# Designing a minibinder against a histidine phosphatase family protein

The target is a histidine phosphatase family protein from Betaproteobacteria.

Target sequence: MKKLFLIRHAKSDHHTAPSDEERPLNDRGIREATKMGRRLAKKNPRPDLLVSSPAVRAMTTARIIAQEMGYQLTDIAVNDTLYDAETSDILMVVRNLDDQANVVMMFGHNPGLTDLVHDIWPPITHLPTCAVAEFSFEIDSWSKIGSVAPINVALISPKEE

Starting binder sequence: SRRRRGLGPAGRRARRRRLLRAEIEVLIKAVEKLREENPKDDPEARRQIRAFLEIIDVLMEML

Co-folded model of the target and the binder:
Amino acid sequence: MKKLFLIRHAKSDHHTAPSDEERPLNDRGIREATKMGRRLAKKNPRPDLLVSSPAVRAMTTARIIAQEMGYQLTDIAVNDTLYDAETSDILMVVRNLDDQANVVMMFGHNPGLTDLVHDIWPPITHLPTCAVAEFSFEIDSWSKIGSVAPINVALISPKEE
Amino acid sequence: SRRRRGLGPAGRRARRRRLLRAEIEVLIKAVEKLREENPKDDPEARRQIRAFLEIIDVLMEML
């Protein structure tokens, strides 16, 4: 059993940062990441690995959610490939995850993230900011992602349950 | 993303520190806003402030 959470970073500020990578979450983004972290924590997901884009908006989302779940903040893996990644790059990262990790949360950006979620499960057509798409697969290797359908799918977002 | 070529180890460390400081700054501002907008004895605001201060402490140790 492998469980994959694909998480779009929370809402960010567009105008004040020295670089795109440094653009911070705005006030709404902070509130929504906190809300989603608490909702995820209630499910007691027990993630083995959190991995994020290096962008401040993605990392801050990941840290807020990790804090709510009691995941060690210094253990969050940073993967440069996830920064503004195309769908095929995100899929490559997923397929190369350590097979000893059974529950993985991955933080990234649209449009690549939405497109991957849609490819896995066509009924989902869009990820709003801070949406969490949860997929369960009856597989023993991440290399099978993209070739098998999930056995369970859930989508939550700040405005939707 | 396509412009990340050419950073050596020192450049990557400097970039990492800049991103980390930016994370800390946004959380400091979030704490300040919570203090300004909420009564001092609001239990939800106090819980949220504590959570953010804990993150800030960890990130400061990573600098």

Nothing here comes from an experiment: the structures and all effects on binding are computed predictions.

## Step 1: E44→L + E54→M

What happens when two glutamates on the binder's second helix turn hydrophobic? The pair is predicted to destabilize the complex, so the starting design remains the incumbent. E44 forms a salt bridge with target R38, and E54 a hydrogen bond with target Q67. Leucine finds no lasting partner and methionine only grazes Q67, so either lost polar interaction could be responsible.

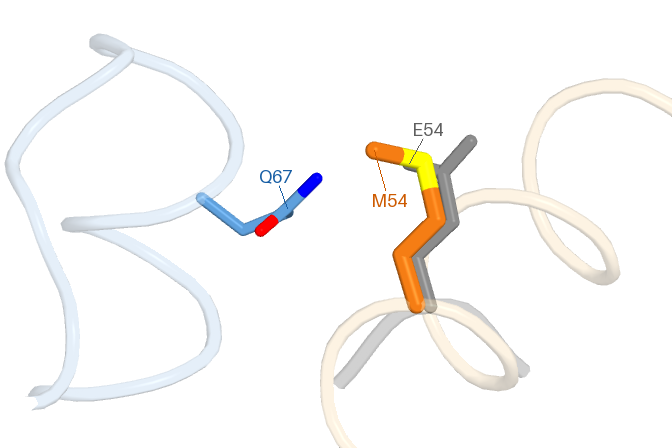
Binder E54→M beside target Q67, with the old side chain gray, the new one orange and target residues blue. These views use one predicted model apiece and draw its polar contacts as dashes; the text follows the consensus of the predictions, so the two can differ.

## Step 2: R3→I + F52→Y

How does a loop isoleucine fare alongside an extra hydroxyl on the second helix? The calculation favors them, and both enter the incumbent. Position 3 has no steady target contact before or after. F52 lies against target I30 and I64, while tyrosine keeps I30 and hydrogen bonds to target T34. That bond plausibly helps, though the replacements are not tested separately.

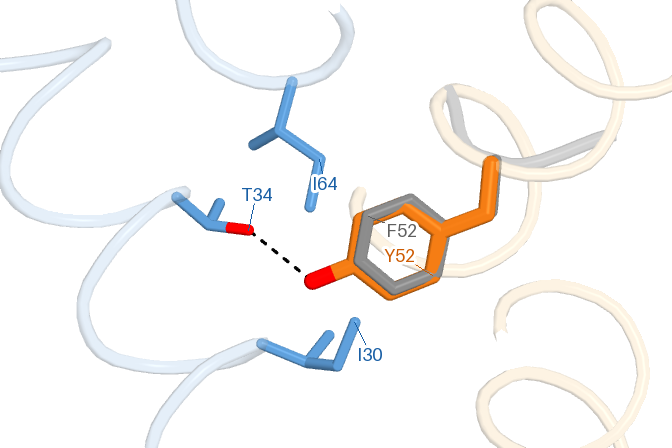
Binder F52→Y with target I30, T34 and I64.

## Step 3: R4→A + V26→A

What if a loop arginine and a first-helix valine both shrink? The variant is strongly disfavored by the calculation. R4 pairs with target E21 and leans on D80 and Y83, while V26 rests against target P24. The alanines merely brush the surface, giving up charge pairing and nonpolar packing together.

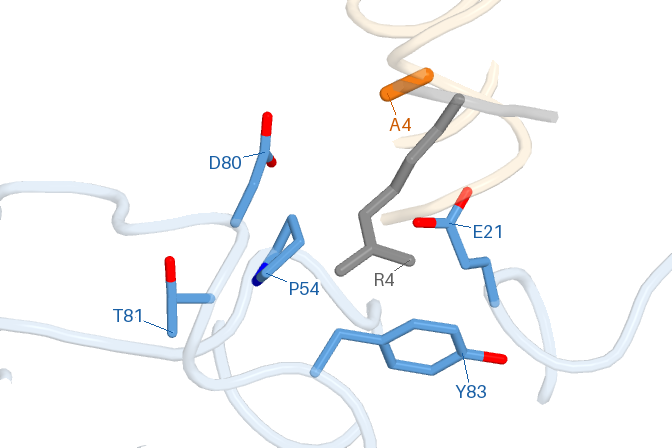
Binder R4→A with target E21, P54, D80, T81 and Y83.

## Step 4: R47→L

Does leucine suit this second-helix position better than arginine? The replacement is predicted to destabilize the complex. R47 sits against target R38, so removing its positive charge might seem to relieve repulsion. Leucine, however, keeps no steady contact, suggesting that the long arginine contributes more than its charge costs.

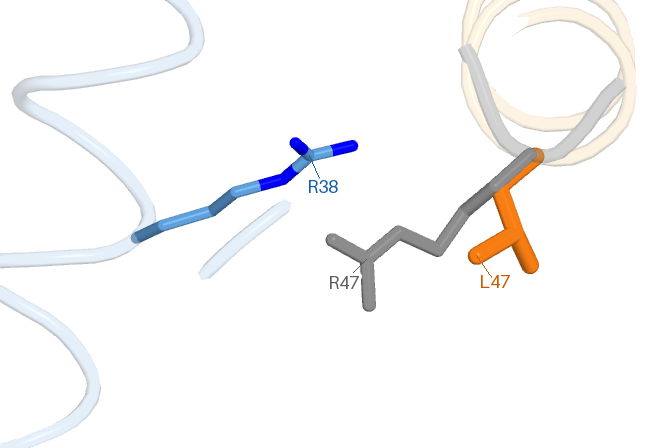
Binder R47→L beside target R38.

## Step 5: A51→R + M62→D

How are two new charges on the second helix received? The calculation disfavors them. Where A51 only skims target Q67 and E68, arginine hydrogen bonds with Q67 and forms a salt bridge with E68. Meanwhile, aspartate loses most of M62's contact with target T74, and binder L27 leaves target T60. These losses may outweigh the attractive new bonds.

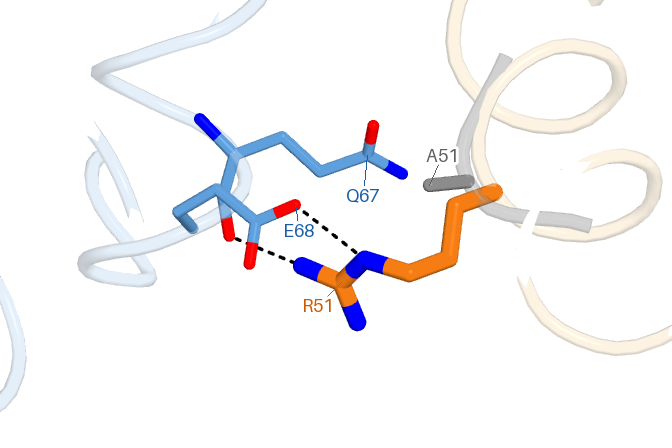
Binder A51→R with target Q67 and E68.

## Step 6: R15→A

What does trimming this first-helix arginine do? It is predicted to destabilize the complex severely. R15 bridges the target's acidic E21 and D80 and lies against P54, whereas alanine holds on to none of them. As the only replacement, it points to R15 as an anchor.

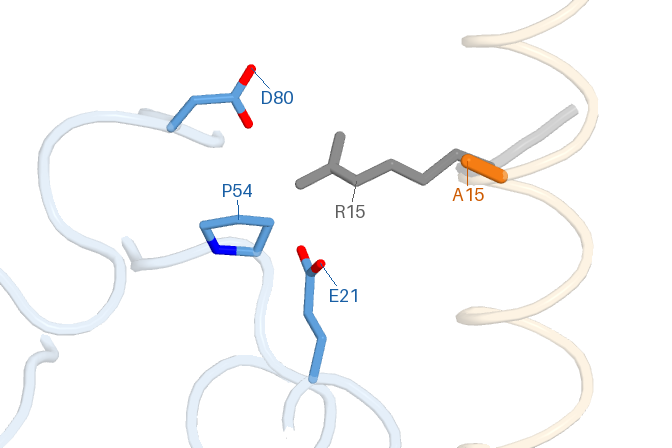
Binder R15→A with target E21, P54 and D80.

## Step 7: I55→Q + M62→H

Can polar side chains stand in for two hydrophobic ones on the second helix? The calculation strongly disfavors the pair. I55 nestles among target R63, I64, Q67 and L73, and M62 meets T74. The variant cannot be placed reliably, so its contacts are unknown, but losing this nonpolar packing is a reasonable explanation.

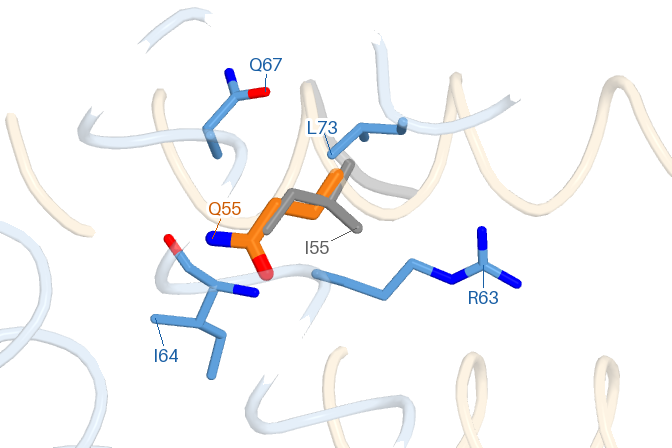
Binder I55→Q, with the variant laid onto the earlier pose, near target R63, I64, Q67 and L73.

## Step 8: E23→Q + R47→H

What follows from replacing a charged residue on each helix? A large destabilization is predicted. E23, on the first helix, contacts target V56 and M59 and forms a salt bridge with R63, while R47 adjoins target R38. Glutamine keeps glutamate's shape without its charge. The binding geometry becomes uncertain, and either replacement may contribute.

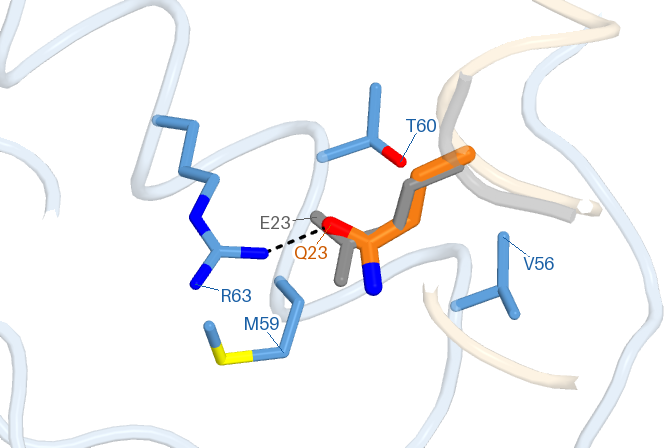
Binder E23→Q with target V56, M59, T60 and R63.

## Step 9: A30→M

How does a longer side chain do at this first-helix position? Methionine is predicted to stabilize the complex and joins the incumbent. Alanine reaches only target I30, while methionine also spans D27 and R31, probably covering exposed surface with its flexible chain. Nearby, binder E23 trades target V56 and M59 for T60, retaining R63.

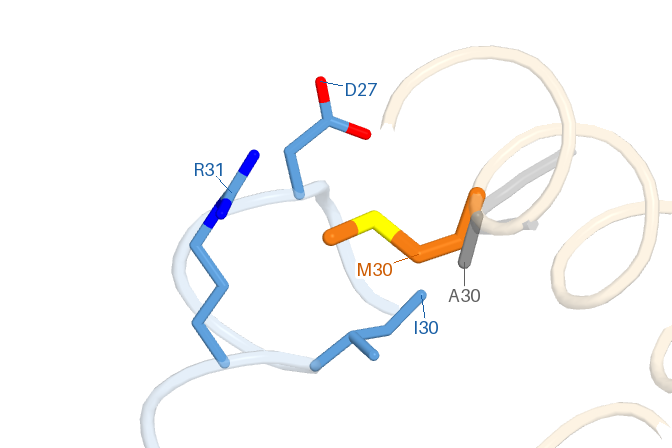
Binder A30→M with target D27, I30 and R31.

## Step 10: R4→S + R15→Y

Can hydroxyl-bearing residues take over from these arginines? The combination is heavily disfavored by the calculation. Both arginines pair with target E21 and D80 in the incumbent. Serine scarcely reaches D80, and tyrosine offers E21 only a neutral hydrogen bond and some packing. Binder R16 picks up a salt bridge with D80, apparently too little compensation.

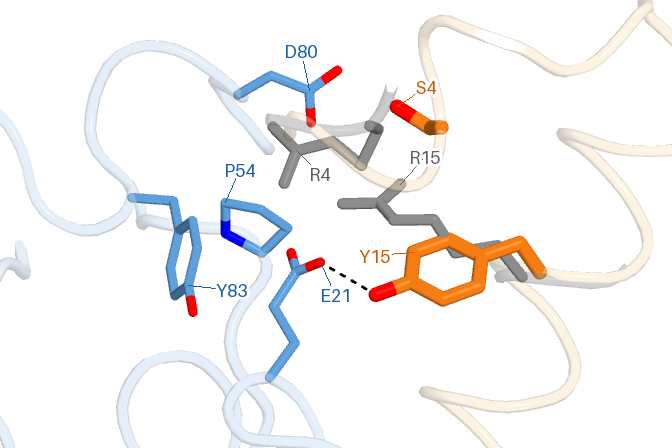
Binder R15→Y + R4→S with target E21, P54, D80 and Y83.

## Step 11: E23→T

What about threonine in place of this glutamate? The complex is predicted to be greatly destabilized. E23 hydrogen bonds to target T60 and pairs with R63, and without it no dependable binding arrangement emerges. Threonine is short and uncharged. Together with step 8, this suggests that the negative charge matters.

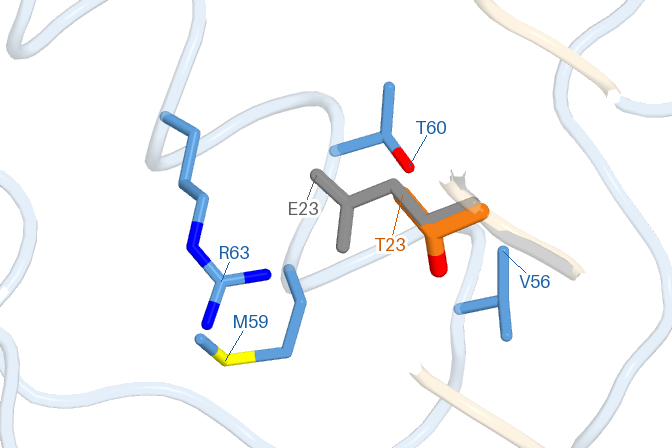
Binder E23→T, with the variant laid onto the earlier pose, near target V56, M59, T60 and R63.

## Step 12: L19→M + A51→G

How much do two modest replacements, one per helix, matter? The calculation disfavors them sharply. L19 fits against target E21, E22, P54 and V56. Methionine swaps P54 for A55, and binder R4 and R15 lose their salt bridges with target D80. Position 51 remains marginal at the interface, but glycine can weaken a helix, so either change could be costly.

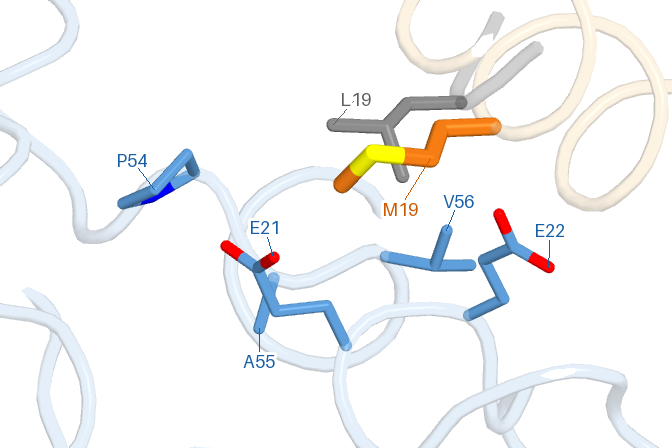
Binder L19→M with target E21, E22, P54, A55 and V56.

## Step 13: Q48→D + L53→R

What comes of adding an acid and a base to the second helix? They are predicted to stabilize the complex, and the incumbent takes both. Q48 only brushes target T34 and R38, whereas aspartate forms a salt bridge with R38. Position 53 has no steady target contact either way. The charge pair is the likelier cause, although it is not isolated.

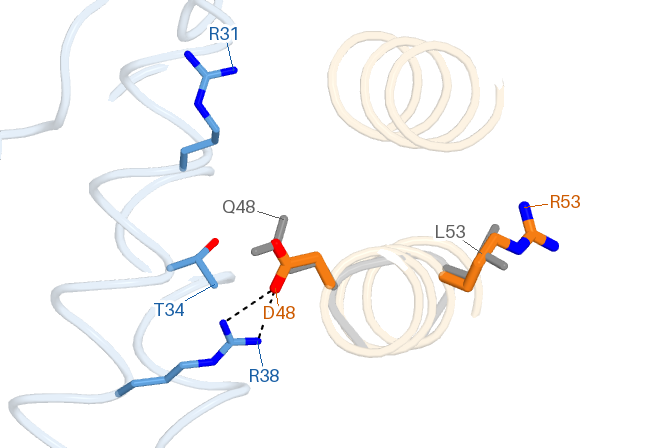
Binder Q48→D + L53→R with target R31, T34 and R38.

## Step 14: M30→A + Y52→F

What happens when these positions return to their starting residues? The reversal is disfavored by the calculation. Alanine keeps target I30 but gives up D27 and R31. Phenylalanine retains target I30 and I64 but cannot hydrogen bond to T34. This agrees with steps 2 and 9 without separating the contributions.

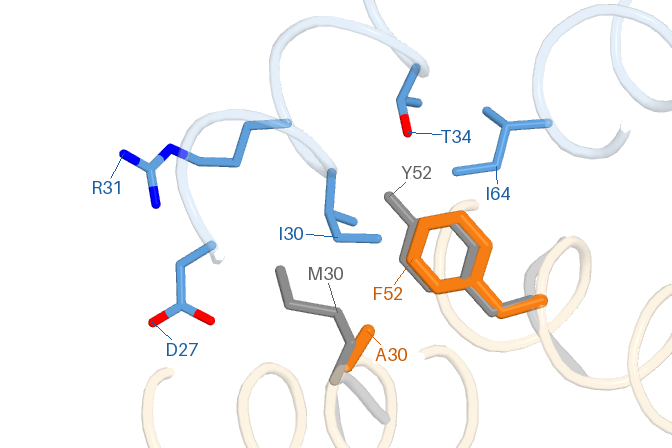
Binder Y52→F + M30→A with target D27, I30, R31, T34 and I64.

## Step 15: R15→K + E23→P

How does the first helix respond to lysine and proline? The pair is predicted to destabilize the complex markedly. The binder sits differently, and neither new residue has a steady contact, so R15's links to target E21 and D80 vanish along with E23's to R63. Proline may distort the helix, which prevents judging lysine alone.

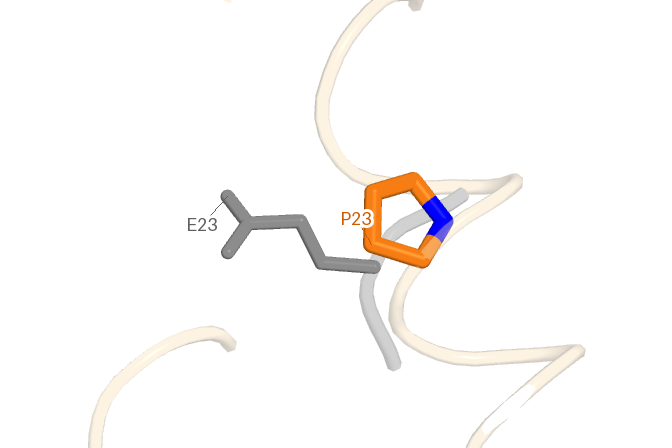
Binder E23→P, with the old binder laid onto the new pose and no target residue close enough to draw.

## Step 16: R4→K

Is lysine a match for arginine in the loop? Predicted stability is essentially unchanged, and the incumbent stays. R4 pairs with target E21, while lysine has no steady partner. That salt bridge therefore seems dispensable here, and the losses in steps 3 and 10 cannot simply be assigned to it.

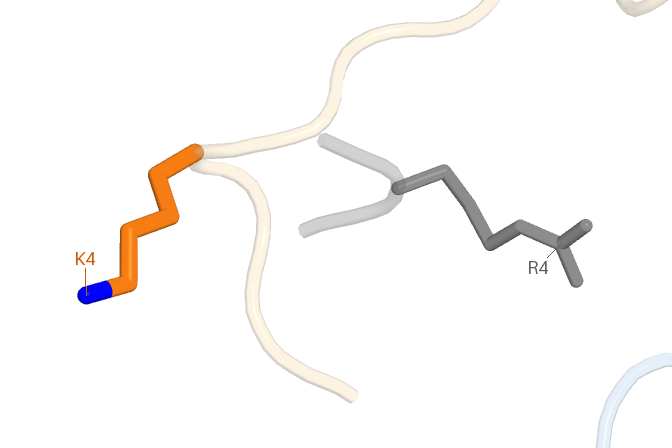
Binder R4→K, with the old binder laid onto the new pose and no target residue close enough to draw.

## What the predictions favor

The best design, from step 13, carries R3→I + A30→M + Q48→D + F52→Y + L53→R. The calculation favors it far above the start and models its interface with confidence.

Final binder sequence: SRIRRGLGPAGRRARRRRLLRAEIEVLIKMVEKLREENPKDDPEARRDIRAYREIIDVLMEML

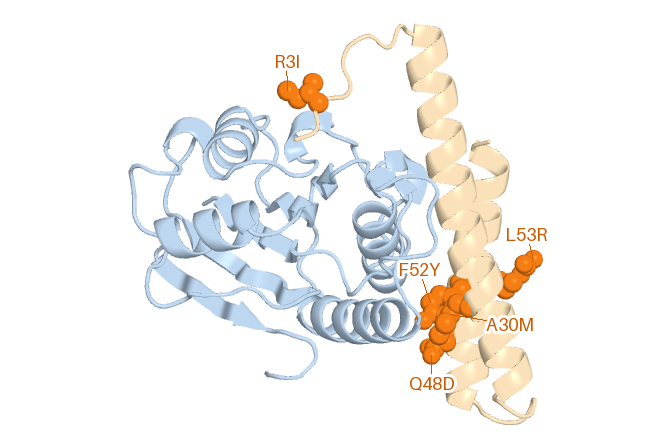
The whole final complex, with the target pale blue, the binder pale orange and side chains that differ from the start as orange spheres.

On the binder's first helix, the predictions favor arginine at 15 facing target E21 and D80, glutamate at 23 facing R63, and methionine at 30 across D27, I30 and R31. Single replacements support each choice. On the second helix, R47 is preferred to leucine despite neighboring target R38, and it also pairs with target E68 in the final model.

Combined replacements suggest, less firmly, an acid at 48 for target R38, tyrosine at 52 for I30, I64 and T34, and a hydrogen-bonding partner for Q67 at 54. They also favor keeping the hydrophobic L19, V26, I55 and M62, while loop position 4 accepts arginine or lysine.

The predictions argue against removing the charges at 15 and 23, shrinking the packing residues or making them polar, and putting glycine or proline into the helices.